The target is DNA repair protein RecO from the Microgenomates group, possibly a single domain of it.

Target sequence: MGRTYKTEGIILKRTNYGEADKILTIYTKHYGKIRALAKGVRRVTSRRGGNVELFNQAILFLNKGRNFDLLTEAQVTKSFKTWRKDLKKVVLAYYFVELVDKLTPDEQASQAVFQLLSYYLDKLGTANLPELTRSFEEALLRELGFGVPQELKQEPGSLKDYIETITEKKLNSQEIAREID

Starting binder, a 72-residue minibinder: MSRAERRLEEARRRYGEALARLRELSAEFERVVDPSGEFSEDAAERFLDEHLDEIFALRDAMRAELRKILRR

Computed backbone of the complex, before any changes:
Amino acid sequence: MGRTYKTEGIILKRTNYGEADKILTIYTKHYGKIRALAKGVRRVTSRRGGNVELFNQAILFLNKGRNFDLLTEAQVTKSFKTWRKDLKKVVLAYYFVELVDKLTPDEQASQAVFQLLSYYLDKLGTANLPELTRSFEEALLRELGFGVPQELKQEPGSLKDYIETITEKKLNSQEIAREID
Amino acid sequence: MSRAERRLEEARRRYGEALARLRELSAEFERVVDPSGEFSEDAAERFLDEHLDEIFALRDAMRAELRKILRR
Repeated sequence: MGRTYKTEGIILKRTNYGEADKILTIYTKHYGKIRALAKGVRRVTSRRGGNVELFNQAILFLNKGRNFDLLTEAQVTKSFKTWRKDLKKVVLAYYFVELVDKLTPDEQASQAVFQLLSYYLDKLGTANLPELTRSFEEALLRELGFGVPQELKQEPGSLKDYIETITEKKLNSQEIAREID
Repeated sequence: MSRAERRLEEARRRYGEALARLRELSAEFERVVDPSGEFSEDAAERFLDEHLDEIFALRDAMRAELRKILRR
């Protein structure tokens, strides 16, 4: 049996694995971005599926594994229910987690990035969305060591195109095929 | 009408069409995820699996058209 550990984390991405399981990409407070196997969460009778829903912040109990860690328990601390019925806010949450997922290296912890993501997901419920989006982009770029040119600091709107340019990463918040479109 | 005026008018039209479609999707999302006053995370996940590509394409299109409109 591998070593067990506990950490707080935010679910960035979920992919189906086999018939009943999911592979989770999780941004953890203390261990950076990890991948974990959540067994049985796709079964119709599973009650654990809701604990590992996308965007949930939770205390995670894990066993260290070779390819993926094994998630044995998740205790939700923030489910962000205040905005999950609002499509525009959910889509923006997808963008925020895609930015963190694509712009951060595996297993290099940043408590600042974790807390930044947690704060901005929480603010989706009450904030002006264009202003929140721009604020998140600027804050994340700062934490990752990127600058924002003075000309862009005064322009309204999203920094998505700038981010794609300086990182040379394609941002598509739902699929691999987006680079072909 | 000038060529520039036609391009601005078409940009506004395309922006409005994309916004209208997003509003339709938002209304449908709200109906499917809370049909009886109880939020269904399974319904939300299915809706996103079905529509997220379109939603992001519409947002990207709206951003592109808005840039043309504001560049004046």

All structures and binding effects here are inferred by computation, not observed in experiments.

Following p.Glu41Tyr, predicted binding to the target is enhanced. The starting design has no reliable pose, whereas the mutant docks with Tyr41, in the binder's second helix, against target Glu53 and Arg84. The ring probably offers these long side chains a broad surface, without an acid to repel Glu53. This mutant becomes the baseline.

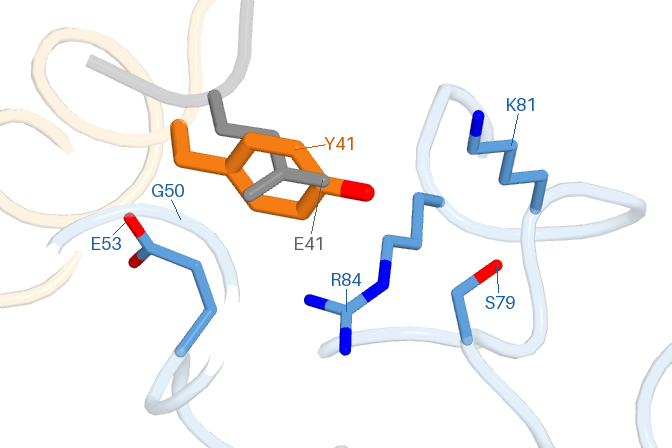
Close-up of p.Glu41Tyr near target Glu53 and Arg84, with the old side chain gray, the new one orange and target residues blue. The close-ups each come from a single predicted structure, whose polar contacts are dashed; some don't hold up in repeat predictions, and the text doesn't count them.

The p.Leu52Ala mutant looks like a worse binder than the baseline in the prediction. Leu52, in the second helix, rests against target Tyr94, and with alanine the model cannot settle on a pose. A methyl group is presumably too short to maintain this hydrophobic contact. Leu52 stays.

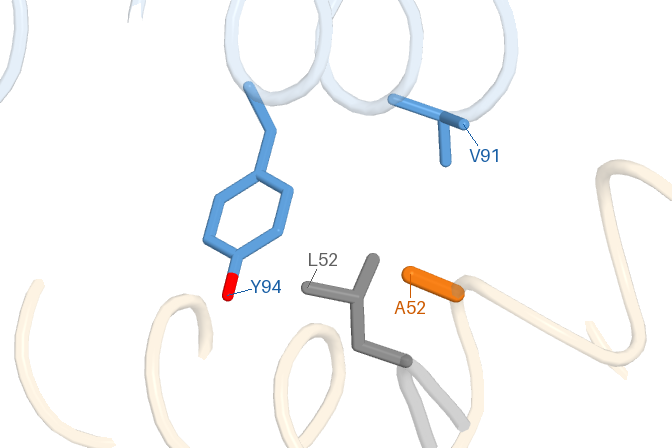
Close-up of p.Leu52Ala with target Val91 and Tyr94.

Against the target, p.Phe29Met is expected to make a far worse binder. Phe29 reaches from the first helix to target Lys85, Asp86, Leu87 and Val90, while the methionine mutant has no dependable pose. Methionine is also hydrophobic, so the flat, rigid shape of the ring may be what counts. Phe29 is retained.

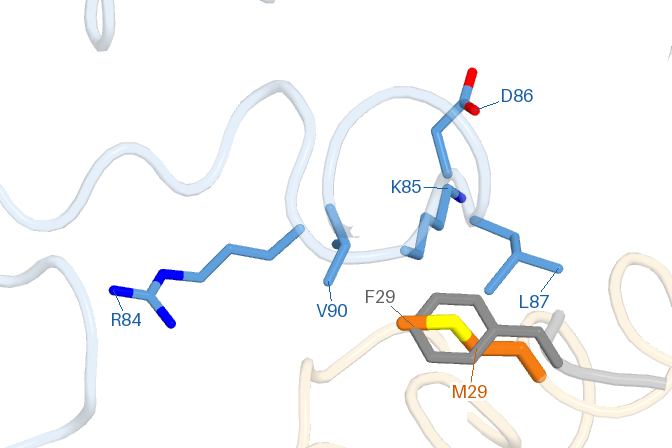
Close-up of p.Phe29Met with target Lys85, Asp86, Leu87 and Val90.

For p.Arg23Glu, the predicted outcome is a gain of affinity. Neither side chain at this first-helix position keeps a consistent contact with the target, so the effect appears indirect. Elsewhere, binder Asp42 no longer sits close to the like-charged target Glu53. A more negative binder might also suit the target's many lysines and arginines nearby. Glu23 joins Tyr41 in the baseline.

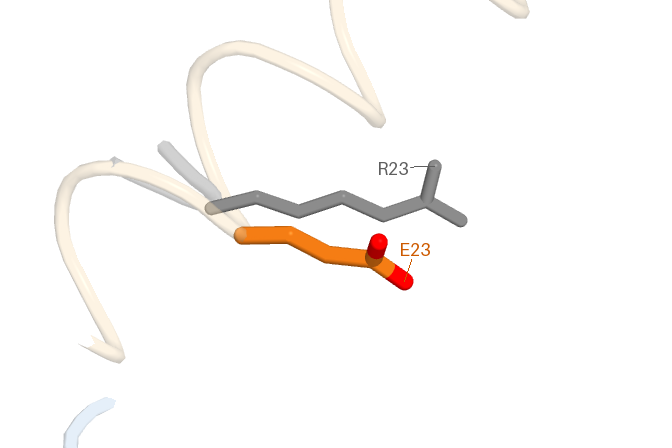
Close-up of p.Arg23Glu, with no target residue near enough to be drawn.

The modelled interface after p.Glu30Asp is plausibly much less stable. Glu30, in the first helix, only grazes target Lys85, yet the aspartate mutant cannot be placed reliably. So light a contact hardly explains the loss, though aspartate's weaker preference for helices could contribute. The baseline keeps Glu30.

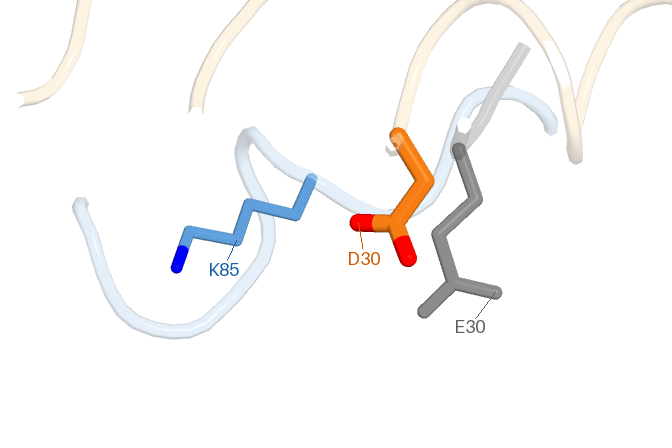
Close-up of p.Glu30Asp with target Lys85.

Following p.Glu45Val, computed binding is greatly reduced. Glu45, in the second helix, forms a salt bridge with target Arg14, whereas valine merely brushes target Leu54. The pose shifts: binder Tyr41 leaves target Arg84 and hydrogen-bonds to target Asn56, and binder Asp42 pairs with target Lys22 but again nears target Glu53. The new contacts apparently cannot replace the original charge pair and register. Glu45 stays.

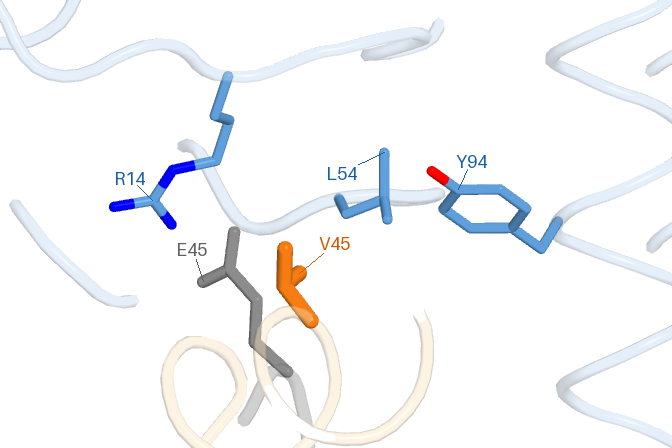
Close-up of p.Glu45Val with target Arg14, Leu54 and Tyr94.

The p.Arg63Leu mutant is modelled as a worse binder than the baseline. Arg63, late in the second helix, makes glancing contact with target Ser158, and leucine has no lasting partner. The repulsive pairing of binder Asp42 with target Glu53 also returns. A long, charged side chain may suit this polar edge better, but the contact evidence is thin. The mutation is dropped.

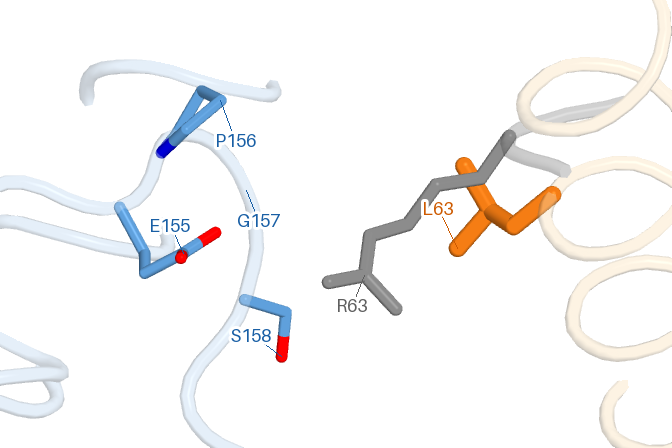
Close-up of p.Arg63Leu with target Glu155, Pro156, Gly157 and Ser158.

Against the target, p.Tyr41Pro makes for a much worse binder in the model. Proline still meets target Glu53 but loses tyrosine's contact with target Arg84, and a new salt bridge between binder Asp42 and target Arg14 does not compensate. Proline's short reach is a likely cause, and it may also disturb the helix. Tyr41 remains.

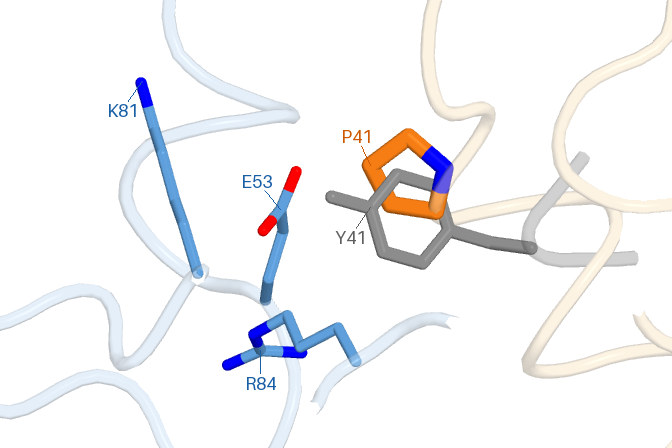
Close-up of p.Tyr41Pro with target Glu53, Lys81 and Arg84.

For p.Phe29Arg, the predicted outcome is a large loss of affinity. The ring's packing across target Lys85, Asp86, Leu87 and Val90 gives way to an uncertain pose. Like methionine, arginine lacks an aromatic ring, and it would also bring positive charge near target Arg84 and Lys85. The baseline is unchanged.

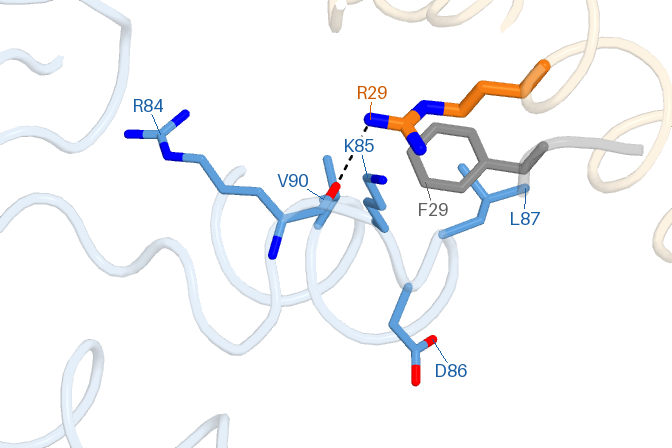
Close-up of p.Phe29Arg with target Arg84, Lys85, Asp86, Leu87 and Val90.

The computed interface after p.Tyr41Glu is plausibly far less stable. Restoring the starting residue removes the ring from target Glu53 and Arg84, and the binder once more has no trustworthy pose. Binder Glu23 thus seems unable to sustain docking without the tyrosine, which is kept.

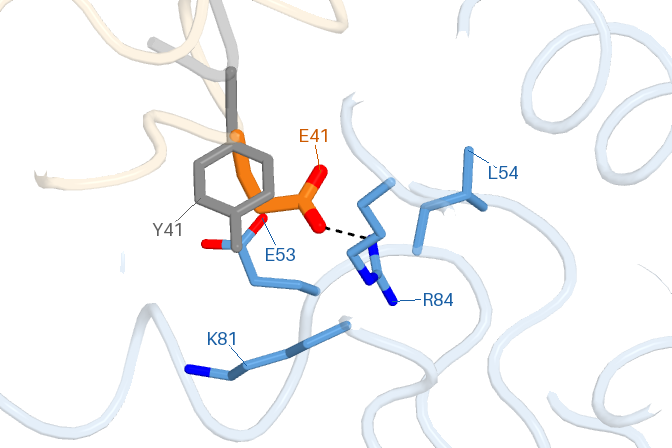
Close-up of p.Tyr41Glu with target Glu53, Leu54, Lys81 and Arg84.

Following p.Phe56Leu, predicted binding is sharply reduced. Phe56, in the second helix, lies against target Val91, which leucine scarcely reaches. Binder Asp42 also moves back toward target Glu53. The smaller side chain probably leaves this hydrophobic surface underfilled, so Phe56 stays.

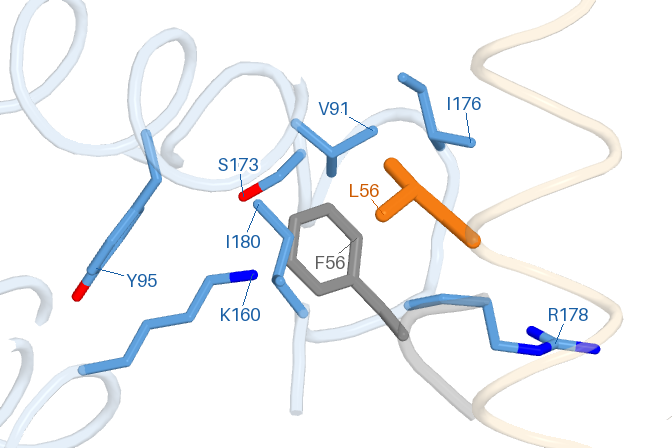
Close-up of p.Phe56Leu with target Val91, Tyr95 and Lys160.

The p.Ala44Gln mutant looks like a better binder than the baseline in the model. Ala44, one helical turn from binder Tyr41, has no regular contact with the target, while glutamine hydrogen-bonds to target Arg84. Its longer side chain seems to bridge a gap and offer the arginine an amide oxygen. Binder Phe56 also gains packing against target Tyr95. The baseline now carries Glu23, Tyr41 and Gln44.

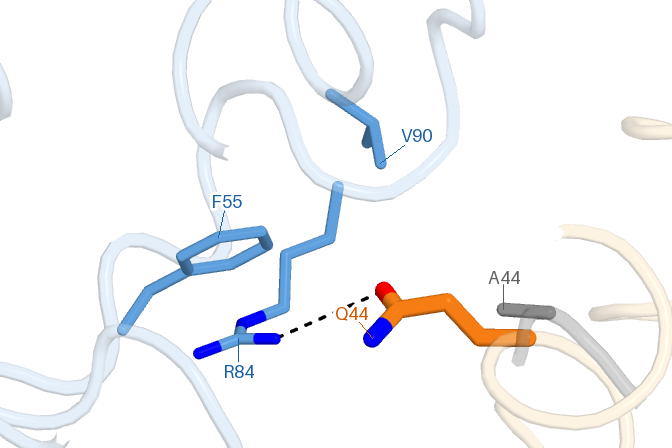
Close-up of p.Ala44Gln with target Phe55, Arg84 and Val90.

Against the target, p.Asp34Tyr is predicted to make a worse binder. Asp34, in the loop between the binder's helices, both leans on target Lys85 and forms a salt bridge with it. Tyrosine preserves the packing but not the charge pair, and binder Phe39 loses its contact with the same lysine. Charge appears more useful than bulk here, and Asp34 is retained.

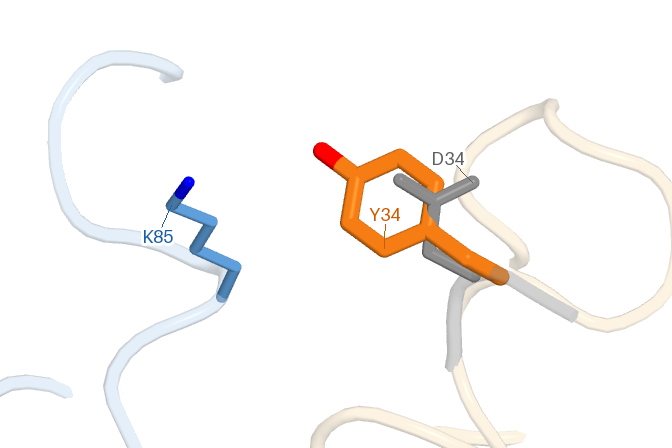
Close-up of p.Asp34Tyr with target Lys85.

For p.Tyr41Asn, the computed outcome is a large loss of affinity. Like proline, asparagine keeps the contact with target Glu53 but not with target Arg84. Binder Gln44 trades its hydrogen bond to that arginine for packing on target Val90, while binder Phe39 and Phe56 lose target Lys85 and Tyr94, respectively. By spanning Glu53 and Arg84, the tyrosine may hold the wider interface in register. It stays.

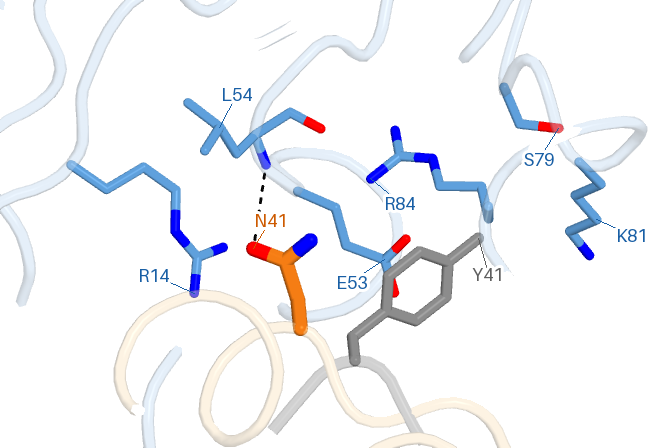
Close-up of p.Tyr41Asn with target Glu53, Lys81 and Arg84.

The modelled interface after p.Phe29Trp is plausibly about as stable as before. Tryptophan keeps phenylalanine's packing on target Lys85, Leu87 and Val90, gives up Asp86, and adds hydrogen bonding to the target backbone at Arg84 and Lys85. However, binder Phe39 loses target Lys85, and binder Asp60 approaches the like-charged target Glu164. Gains and costs may cancel for this larger ring. The baseline keeps Phe29.

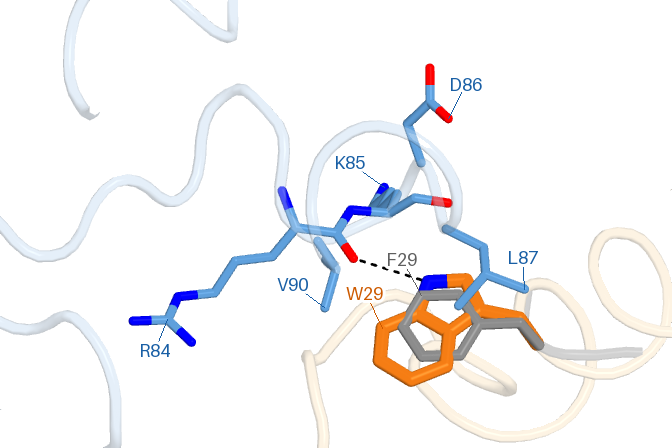
Close-up of p.Phe29Trp with target Arg84, Lys85, Leu87 and Val90.

Following p.Leu48Ile, binding is predicted to be reduced. Leu48, in the second helix, sits against target Val90, and isoleucine touches target Tyr94 as well. Yet binder Phe56 loses target Tyr94 and Tyr95, and binder Glu45 comes close to the negative charge of target Glu53. Branching nearer the backbone may alter how the helix seats, at a cost greater than the local gain. Leu48 remains.

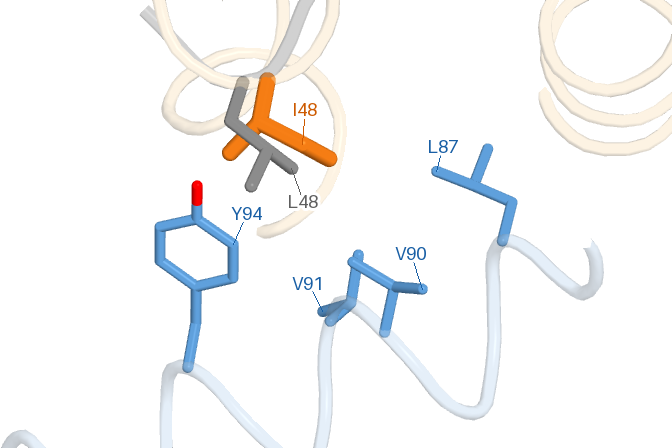
Close-up of p.Leu48Ile with target Leu87, Val90, Val91 and Tyr94.

The p.Ile55Met mutant is computed to be a far worse binder than the baseline. Both side chains pack from the second helix against target Leu87 and Val91, although binder Ser26 loses its contact with Leu87 in the mutant. That hardly accounts for so large a drop, and compact isoleucine may simply fit more snugly than flexible methionine. The mutation is not kept.

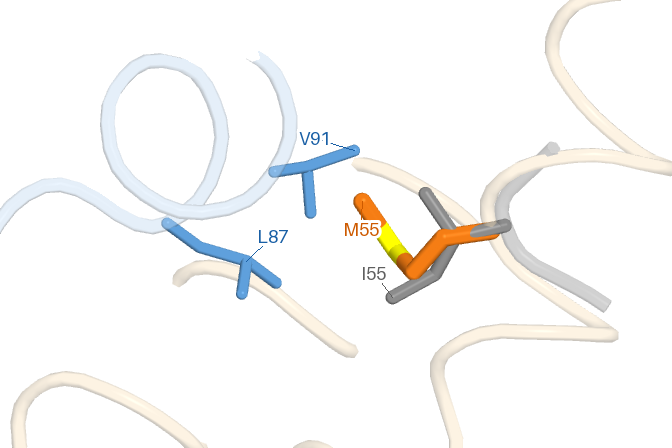
Close-up of p.Ile55Met with target Leu87 and Val91.

Against the target, p.Phe29Tyr is expected to make a better binder. Tyrosine retains the ring's packing on target Lys85 and Leu87, gives up Asp86 and Val90, and hydrogen-bonds to the backbone of target Arg84. Its hydroxyl seems to supply a polar anchor without the rearrangements that accompany tryptophan. Tyr29 enters the baseline.

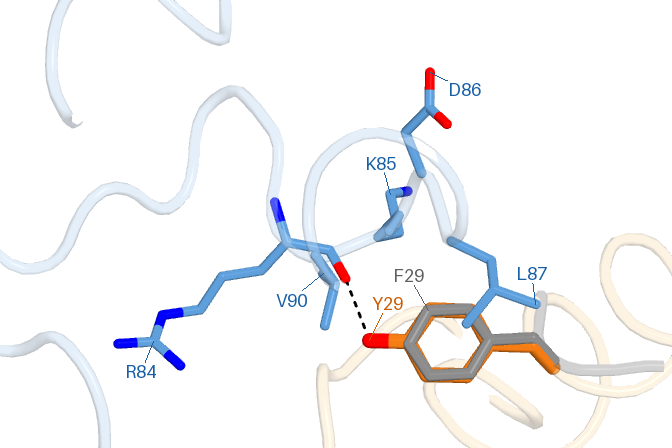
Close-up of p.Phe29Tyr with target Arg84, Lys85, Asp86, Leu87 and Val90.

The best design overall is p.Arg23Glu/p.Phe29Tyr/p.Glu41Tyr/p.Ala44Gln. It is predicted to bind far better than the starting design, and its interface is modelled with confidence.

Final sequence: MSRAERRLEEARRRYGEALARLEELSAEYERVVDPSGEFSYDAQERFLDEHLDEIFALRDAMRAELRKILRR

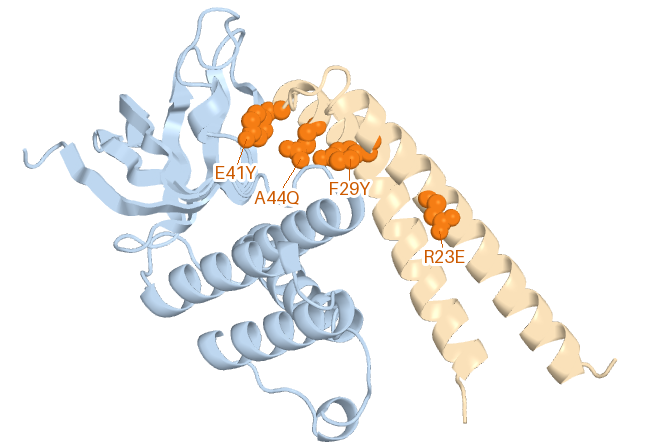
The final complex, with the target pale blue, the binder pale orange and the side chains that differ from the start as orange spheres.

The predictions favor a binder that surrounds the target's Arg84–Lys85 loop with aromatic and polar groups. Binder Tyr41 spans target Glu53 and Arg84, and binder Gln44 hydrogen-bonds to that arginine. Binder position 29 needs an aromatic ring, with tyrosine, which also bonds to the loop's backbone, the best of those tried. Binder Asp34 and Phe39 help enclose target Lys85.

On the adjoining target helix, the predictions favor closely fitted hydrophobic side chains: binder Leu48 on Val90, Leu52 on Tyr94, Ile55 on Leu87 and Val91, and Phe56 on Val91, Tyr94 and Tyr95. Around the rim they favor complementary charges. In the final model, binder Glu45 pairs with target Arg14 and Lys22, binder Asp60 with target Lys160, and binder Arg63 and Arg67 with target Asp161, although Arg63 also lies near the like-charged Lys160 and positions 60 and 67 are untested. Away from direct contact, glutamate is preferred to arginine at binder position 23.

The models argue against removing the rings at binder positions 29, 41 and 56, replacing the salt-bridging acids at 34 and 45 with uncharged residues, and crowding acids against target Glu53. Even conservative swaps are best avoided where the fit seems exact, since those tried at binder positions 30, 48 and 55 all lower predicted binding.